Designing a minibinder against L-fuculose phosphate aldolase

The target was L-fuculose phosphate aldolase from an uncultured Agathobaculum sp., possibly a single domain of it.

Target sequence: MKEDDLIVFNAKGERIEGTLRESVDTVALQYIFNELPEVNAIIHTHQPYATAAGLIGDTFPAALTTLANVTLGAINVAPYCSAASLDMGVQSVKYLGGKRAVILKHHGVIAVGGNLKEALYAAIYMEEAAKAYLAAKAAGDVAIMTDEQTRDAVEIHRTYGQGH

Starting minibinder: GRAALMYKKLPEKVDEKLIDDLVDIFMAGMSPESSISSKRLKKILKKSLKKGKYALIEVGDSNF

Predicted complex (target, then binder):
């Protein structure tokens, strides 16, 4: 049985919490920061419904305005890559496509934002949208928002909400 | 895989809801055999988010 520990580093790179050695995801997440300078927060999760949406296709489509609003549109699914590798960072940057999240096929989720709340809300609302999407998919064909409807949803969110 | 949080800027306000929401999304999809508890994760997140400008928080250890 694996022991799960948390490792915490301060801004000087000094370990301040945890008993395990090197973080295995540091290389991938640092690559994302280096390539996407507007990103100031990254959350990696194994949220089951969002992950499952990536098992049934290479896109998690914008079927709900809540997805479009918070993640800035449909979510791409990056191809399988080894966890804790530079390739995870490379594929994340490649497949983010200007959105606030990407699904890592067979693995989990990367959510990003200009601040922590943006990344957090992208992760939260992507999971909730995935529950609805998967329920609809199990029942039949899913109606997908048009590109124009998606753009409208994104613009309304910027105007009324948490953009600026 | 592991859950992780990395950030370059401290949030201006760290309230209980922010922490609870972070705990919830990290605990979702955790193996039932995971050794970290919601209470321990919450404690560490509170501590880390007050102190670091640049911090990595990783949850779980797996070589897969």
């Amino acid at each position: 049985m694996k022991e799960d520990d948390l490792i915490v580093f301060n801004a000087k790179g000094e370990r301040i919490e945890g008993t395990l050695r090197e973080s295995v995801d540091t290389v991938a997440l640092q690559y994302i920061f280096n390539e996407l300078p507007e990103v100031n927060a990254i959350i990696h999760t194994h949220q089951p419904y969002a992950t499952a949406a990536g098992l049934i296709g290479d896109t998690f489509p914008a079927a709900l305005t809540t997805l479009a609003n918070v993640t800035l549109g449909a979510i791409n699914v990056a191809p399988y890559c080894s966890a804790a590798s530079l390739d995870m960072g490379v594929q994340s940057v490649k497949y983010l496509g200007g959105k606030r999240a990407v699904i890592l096929k067979h693995h989990g989720v990367i959510a990003v934002g200009g601040n922590l709340k943006e990344a957090l809300y992208a992760a939260i609302y992507m999971e909730e949208a995935a529950k609805a999407y998967l329920a609809a998919k199990a029942a039949g064909d899913v109606a997908i928002m048009t590109d124009e409807q998606t753009r409208d949803a994104v613009e309304i969110h910027r105007t009324y909400g948490q953009g600026h | 895989g592991r859950a992780a949080l990395m950030y370059k800027k401290l949030p201006e306000k760290v309230d209980e809801k922010l922490i609870d929401d972070l705990v919830d999304i990290f605990m979702a999809g955790m193996s039932p055999e995971s050794s970290i508890s919601s209470k321990r994760l919450k404690k560490i997140l509170k501590k880390s988010l007050k102190k670091g400008k640049y911090a990595l928080i990783e949850v779980g250890d797996s070589n897969f």

Nothing was measured in the laboratory: all structures and outcomes below were computed predictions.

In round 1, L22R/V59T/N63W underperformed the starting design in silico by a wide margin. Binder L22 had rested against target L120, and binder V59 against target L6. Making both more polar may have spoiled these hydrophobic contacts, but the variant could not be placed reliably on the target, so its own contacts were unknown. The starting design remained the parent.

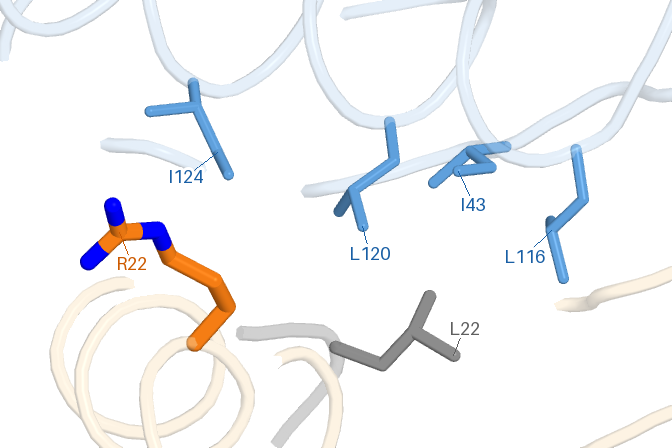
L22R, with the variant overlaid on the parent's pose near target I43, L116, L120 and I124; close-ups show old side chains in gray, new ones in orange and target residues in blue. These views use one predicted model apiece and draw its polar contacts as dashes; a bond that most other predictions lack is treated as absent in the text.

Round 2 introduced G1S/S35K/Y54P, which outperformed the parent in silico and replaced it. Binder G1 had only grazed target H46, whereas serine hydrogen-bonded to it through the backbone and also to target D25, plausibly anchoring the N-terminus. Binder position 35 traded a hydrogen bond with target D4 for one with D5, and position 54 stayed peripheral. No single change could be credited.

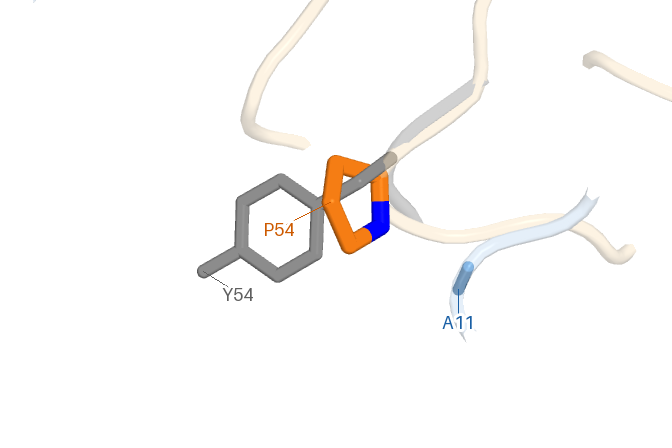
Y54P beside target A11.

With S48A/L56F/G60S, round 3 outperformed the parent in silico, and all three changes were kept. The pose shifted. Binder L56 had packed against target F9 and T26, while the larger phenylalanine reached target M1, L6, D25, T26 and L29, a broader surface that may have suited an aromatic ring. Backbone pairing moved too: binder position 56 went from target F9 to D5 and I7, and position 60 from target D5 to F9 and A11. Binder position 48 remained marginal.

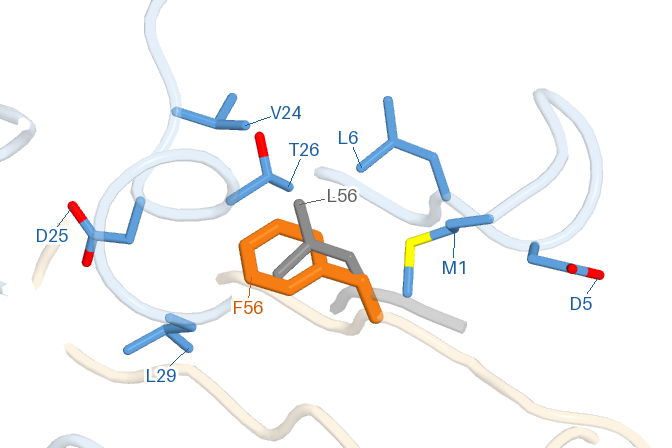
L56F among target M1, D5, L6, V24, D25, T26 and L29.

Round 4 tested L18V/I25S/N63Y, which underperformed in silico. Binder I25 had covered target I43, T45, Q47, L120 and I124, but serine offered only a hydrogen bond to Q47. The shorter binder V18 also lost target L120. A new backbone hydrogen bond from binder Y63 to target R21 apparently did not make up for the lost hydrophobic packing.

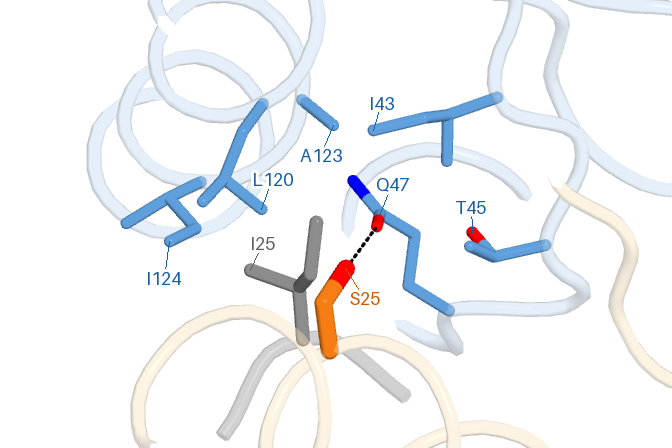
I25S with target I43, T45, Q47, L120, A123 and I124.

The round 5 variant, S1G/M6R/A55P, also underperformed the parent in silico. Returning binder position 1 to glycine removed the hydrogen bond to target D25. Binder R6 kept methionine's contacts with target L29 and F33 and bonded to Q30, but lost M1 and T26 and brought charge to a largely nonpolar patch. Either change could have outweighed the new packing of binder P55 against target D5.

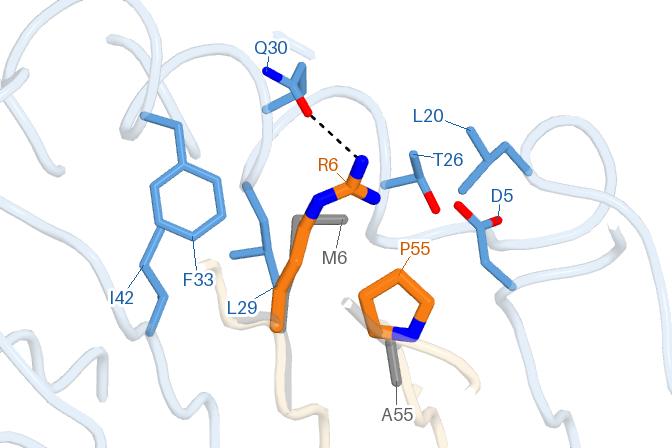
M6R and A55P near target D5, L20, T26, L29, Q30, F33 and I42.

In round 6, K9M/I44K/A55R underperformed severely in silico. The binder adopted a different pose, with its position 44 moving from target F9 to L6, its M9 reaching target F33, and its R55 lying against target N10 and A11. Lysine may have been a poor substitute for isoleucine against hydrophobic partners, although the rearrangement obscured the cause.

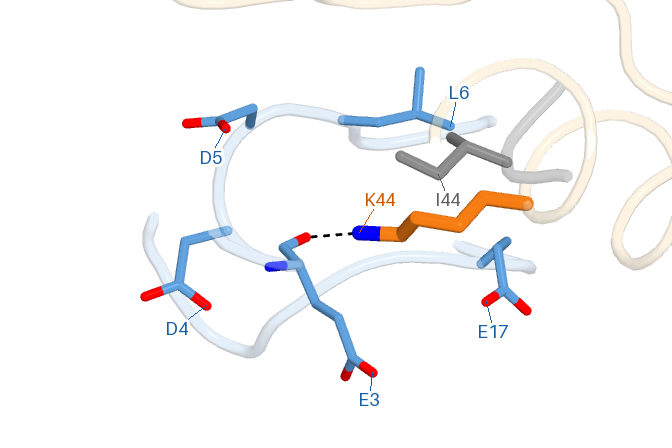
I44K near target E3, D4, D5, L6 and E17, with the parent overlaid on the variant's pose.

K8Y/L22E/E58K, in round 7, greatly underperformed the parent in silico. The pose was again different. Binder K8 had packed against target F33 and N40 and hydrogen-bonded to the V39 and N40 backbone; tyrosine lay instead against target A41 and L116. Binder E22 put a charge beside target L116 and lost L120. E58K removed a like-charge pairing with target D25, but any benefit was hidden.

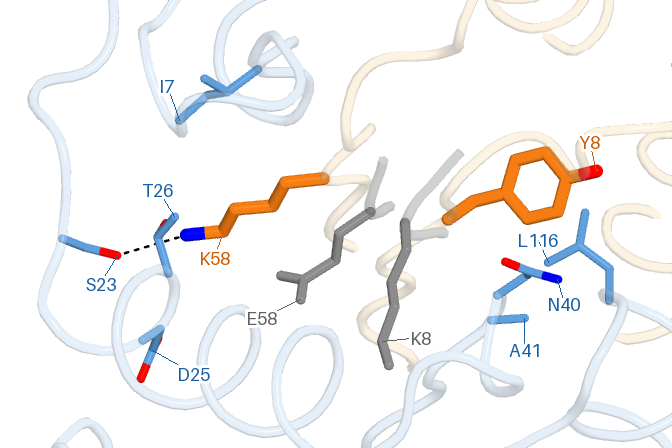
E58K and K8Y near target I7, S23, D25, T26, N40, A41 and L116, with the parent overlaid on the variant's pose.

Round 8 brought A4V/K8S/R40K, and the variant heavily underperformed in silico. Binder V4 added packing against target D25, L29 and H44, but binder S1 lost its hydrogen bonds, possibly through crowding. Binder S8 bonded to target N40 yet was too short to cover F33. Binder K40 gave up arginine's contacts with target F9 and G13.

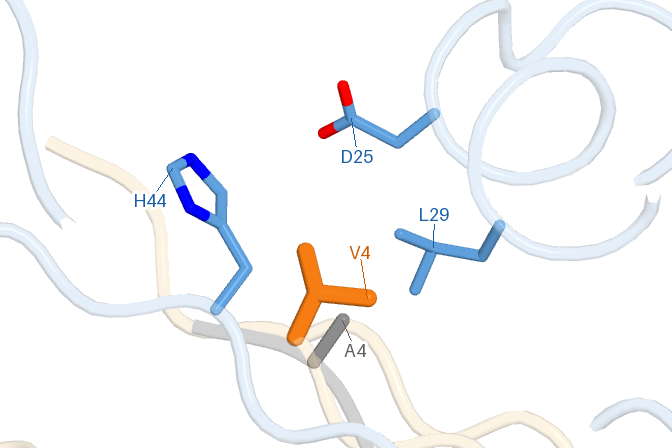
A4V beside target D25, L29 and H44.

In round 9, the parent outperformed L22V/E58D/S62F in silico. Valine at binder position 22 retained target L120 but no longer reached L116, suggesting that leucine's length mattered. Binder D58 shifted its backbone pairing from target I7 and F9 to F9 and A11 while staying near the like charge of D25. Binder position 62 made little contact either way.

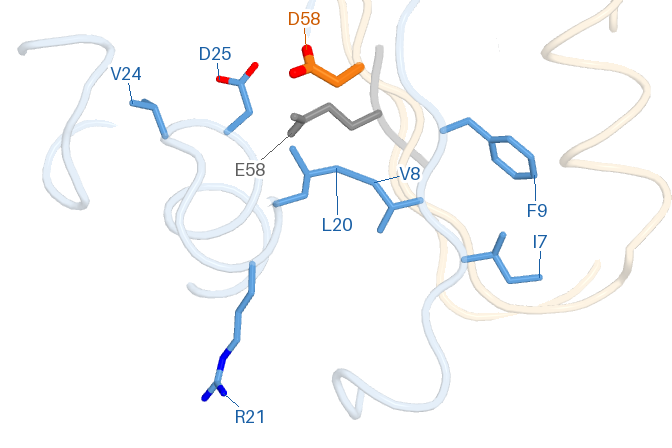
E58D with target I7, V8, F9, L20, R21, V24 and D25.

Round 10 made the changes Y7V/L10P/E33Y, which outperformed the parent in silico and were carried forward. Binder Y7 had touched target A41, whereas valine packed against L116, which binder L18 now also contacted in place of L120. Gathering aliphatic side chains around that leucine may have helped. Binder P10 had no persistent target contact and binder Y33 only brushed target A11, so any contribution from them was probably indirect.

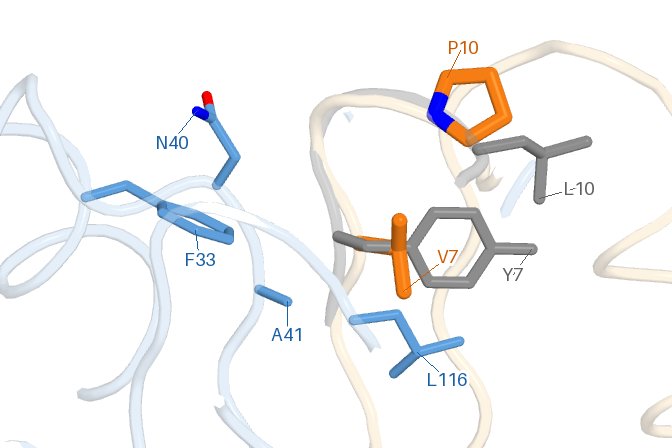
Y7V and L10P near target F33, N40, A41 and L116.

L5F/D21N/R40F followed in round 11 and underperformed sharply in silico. Binder F5 still packed against target I43, and binder N21 against target L120 and I124, as their predecessors had. Binder F40 exchanged arginine's contacts with target F9 and G13 for E3 and L6, and a salt bridge from binder K53 to target D5 disappeared. These differences did not readily explain so large a drop.

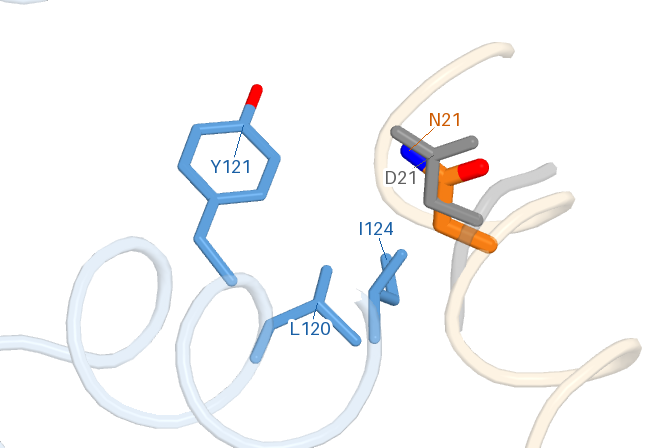
D21N beside target L120, Y121 and I124.

For V7Y/I25N/R40I in round 12, the outcome was substantial underperformance in silico. The pose shifted, and binder Y7 returned from target L116 to A41. Binder N25 held target Q47 but lost isoleucine's packing against I43, T45 and L120, much as serine had, again suggesting a need for a nonpolar side chain. Binder I40 had no lasting contact with the target.

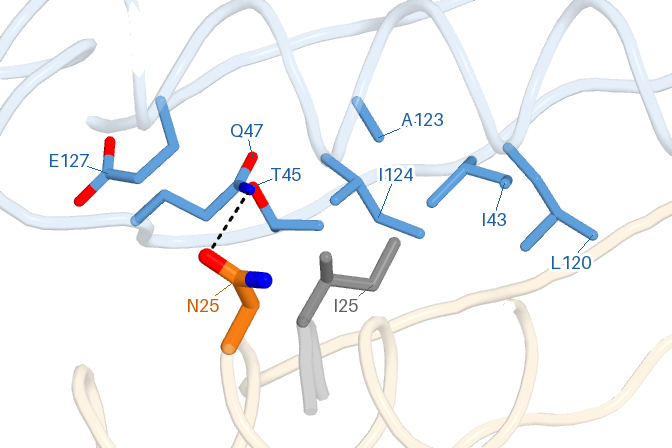
I25N with target I43, T45, Q47, L120, A123, I124 and E127.

Round 13 tested R2S/S34P/P54I, which the parent far outperformed in silico. Binder R2 had both packed against and hydrogen-bonded to target H46; serine made only backbone hydrogen bonds, to H44 and H46. The pose shifted and binder S1 lost its bonds, so the N-terminal anchor may have loosened. Binder P34 and I54 made no stable contacts, the latter forfeiting proline's packing against target M1.

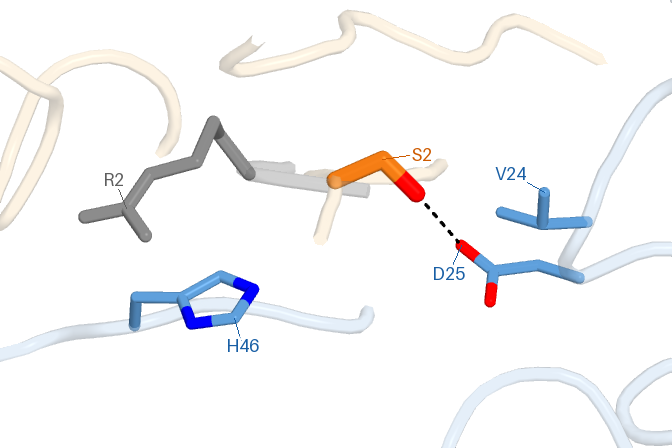
R2S near target V24, D25 and H46.

In round 14, S1M/R2K/K8T underperformed in silico. Binder M1 replaced the hydrogen bond to target D25 with packing. Binder K2 only skimmed target H46, suggesting that positive charge alone could not stand in for arginine's flat guanidinium group. Binder T8 kept target F33 and N40 but lost lysine's hydrogen bond to the V39 backbone.

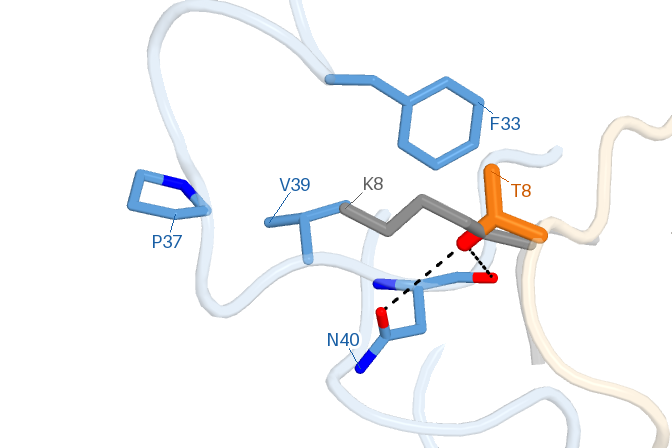
K8T with target F33, P37, V39 and N40.

The parent outperformed the round 15 variant, L5W/A55T/F56Y, in silico. Like phenylalanine earlier, tryptophan at binder position 5 found no partner beyond target I43. The pose shifted: binder Y56 left target M1 and L6 for F9 and S23 and bonded to the D25 backbone, while binder T55 moved alongside target F9, N10 and A11. Meanwhile binder L22 lost target L116, a possible cost of the rearrangement.

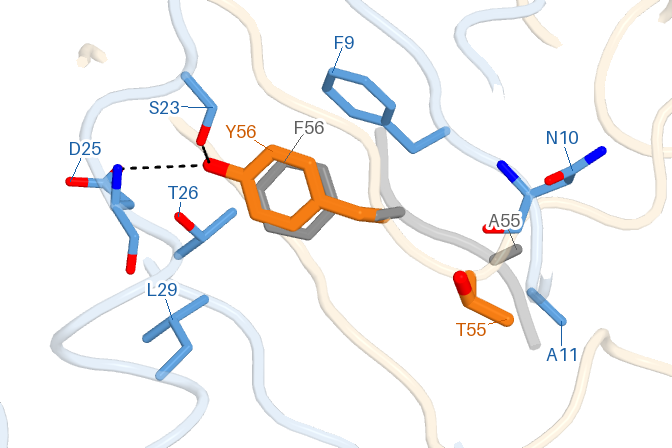
F56Y and A55T near target F9, N10, A11, S23, D25, T26 and L29.

Round 16 introduced F26M/K53E/S60L, which outperformed the parent in silico and became the new one. In a shifted pose, binder position 60 switched its backbone pairing from target F9 and A11 to D5, and the leucine added packing against target I7 and R21. That nonpolar contact may have offset the salt bridge to target D5 lost with K53E. Binder M26 only grazed target T45, while binder I25 gave up target I43 and T45 and gained A123.

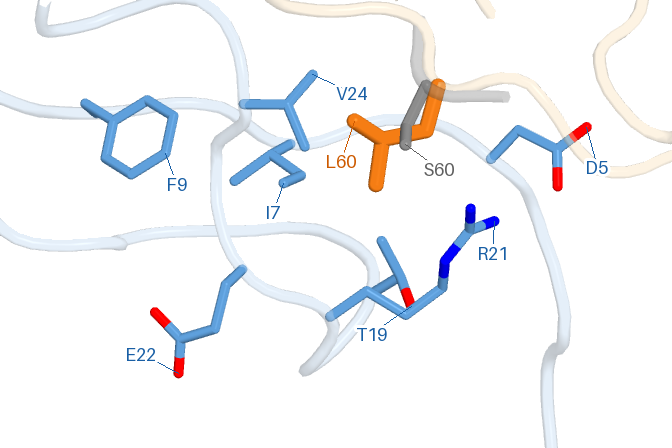
S60L among target D5, I7, F9, T19, R21, E22 and V24.

In round 17, K8R/I25M/P54T underperformed the parent in silico. Binder R8 extended lysine's hydrogen bonding to the backbone of target F33, L36 and P37. Binder M25 added target T45 and L120 to isoleucine's partners, and binder T54, like proline, packed against target A11. Although binder D21 lost target L120, the mostly richer contacts left the result unexplained.

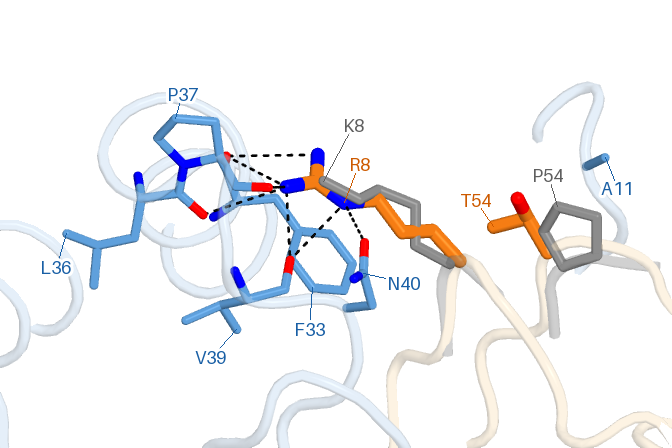
K8R and P54T near target A11, F33, L36, P37, V39 and N40.

With M6Y/V59K/L60Q, round 18 underperformed in silico. Binder Y6 kept methionine's contacts with target L29 and F33 and added hydrogen bonds to S23 and T26, while binder K59 gained packing against target L6. Binder Q60 left target I7 and R21 for L20, E22 and V24, and binder D61 lost its bond to target R21. Losing the leucine's packing was one plausible cause.

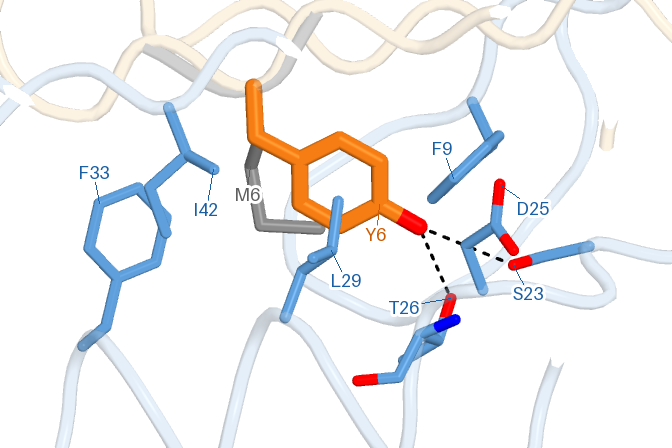
M6Y with target F9, S23, D25, T26, L29, F33 and I42.

The best design was the round 16 variant, which combined the changes from rounds 2, 3, 10 and 16. It far outperformed the starting design in silico, and its interface was predicted with confidence.

Final minibinder: SRAALMVKKPPEKVDEKLIDDLVDIMMAGMSPYSKISSKRLKKILKKALKKGEPAFIEVLDSNF

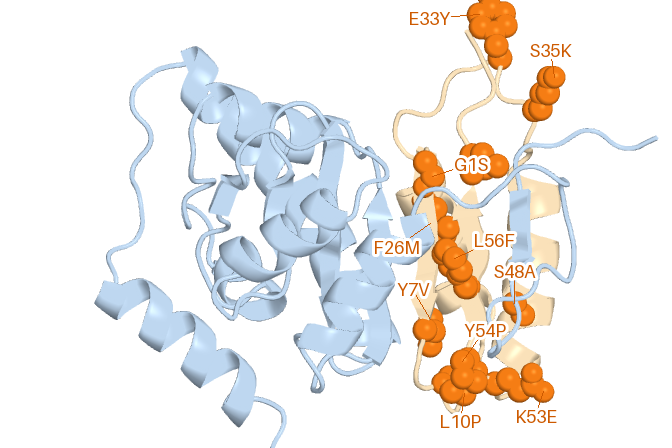
The final complex, with the target in pale blue, the binder in pale orange and side chains that differ from the start as orange spheres.

Overall, the predictions favored a binder that paired backbones with two target strands: binder A4, M6 and K8 with target H44, I42 and N40, and binder F56, E58 and L60 with target F9, I7 and D5. They favored aliphatic side chains at binder positions 7, 18, 22 and 25, covering target L116, L120, A123 and I124. Elsewhere on the binder, the preferred residues were leucine at 5 for target I43, methionine at 6 for target L29 and F33, phenylalanine at 56 for target F9 and T26, and leucine at 60 for target I7 and R21. Polar anchors came from binder S1 and R2 at target D25 and H46, binder K8 at the target V39 backbone, and binder R40 and K47, which formed salt bridges with target E17 in the final pose.

Because changes always came in threes, the warnings applied to combinations rather than to isolated residues. The predictions disfavored variants with polar or charged residues at binder positions 22 and 25, aromatics at 5, or replacements for binder R2, M6, K8, R40 or E58, even though E58 lay near the like charge of target D25. Extra hydrogen bonds alone did not ensure a better prediction, particularly when hydrophobic packing was given up for them.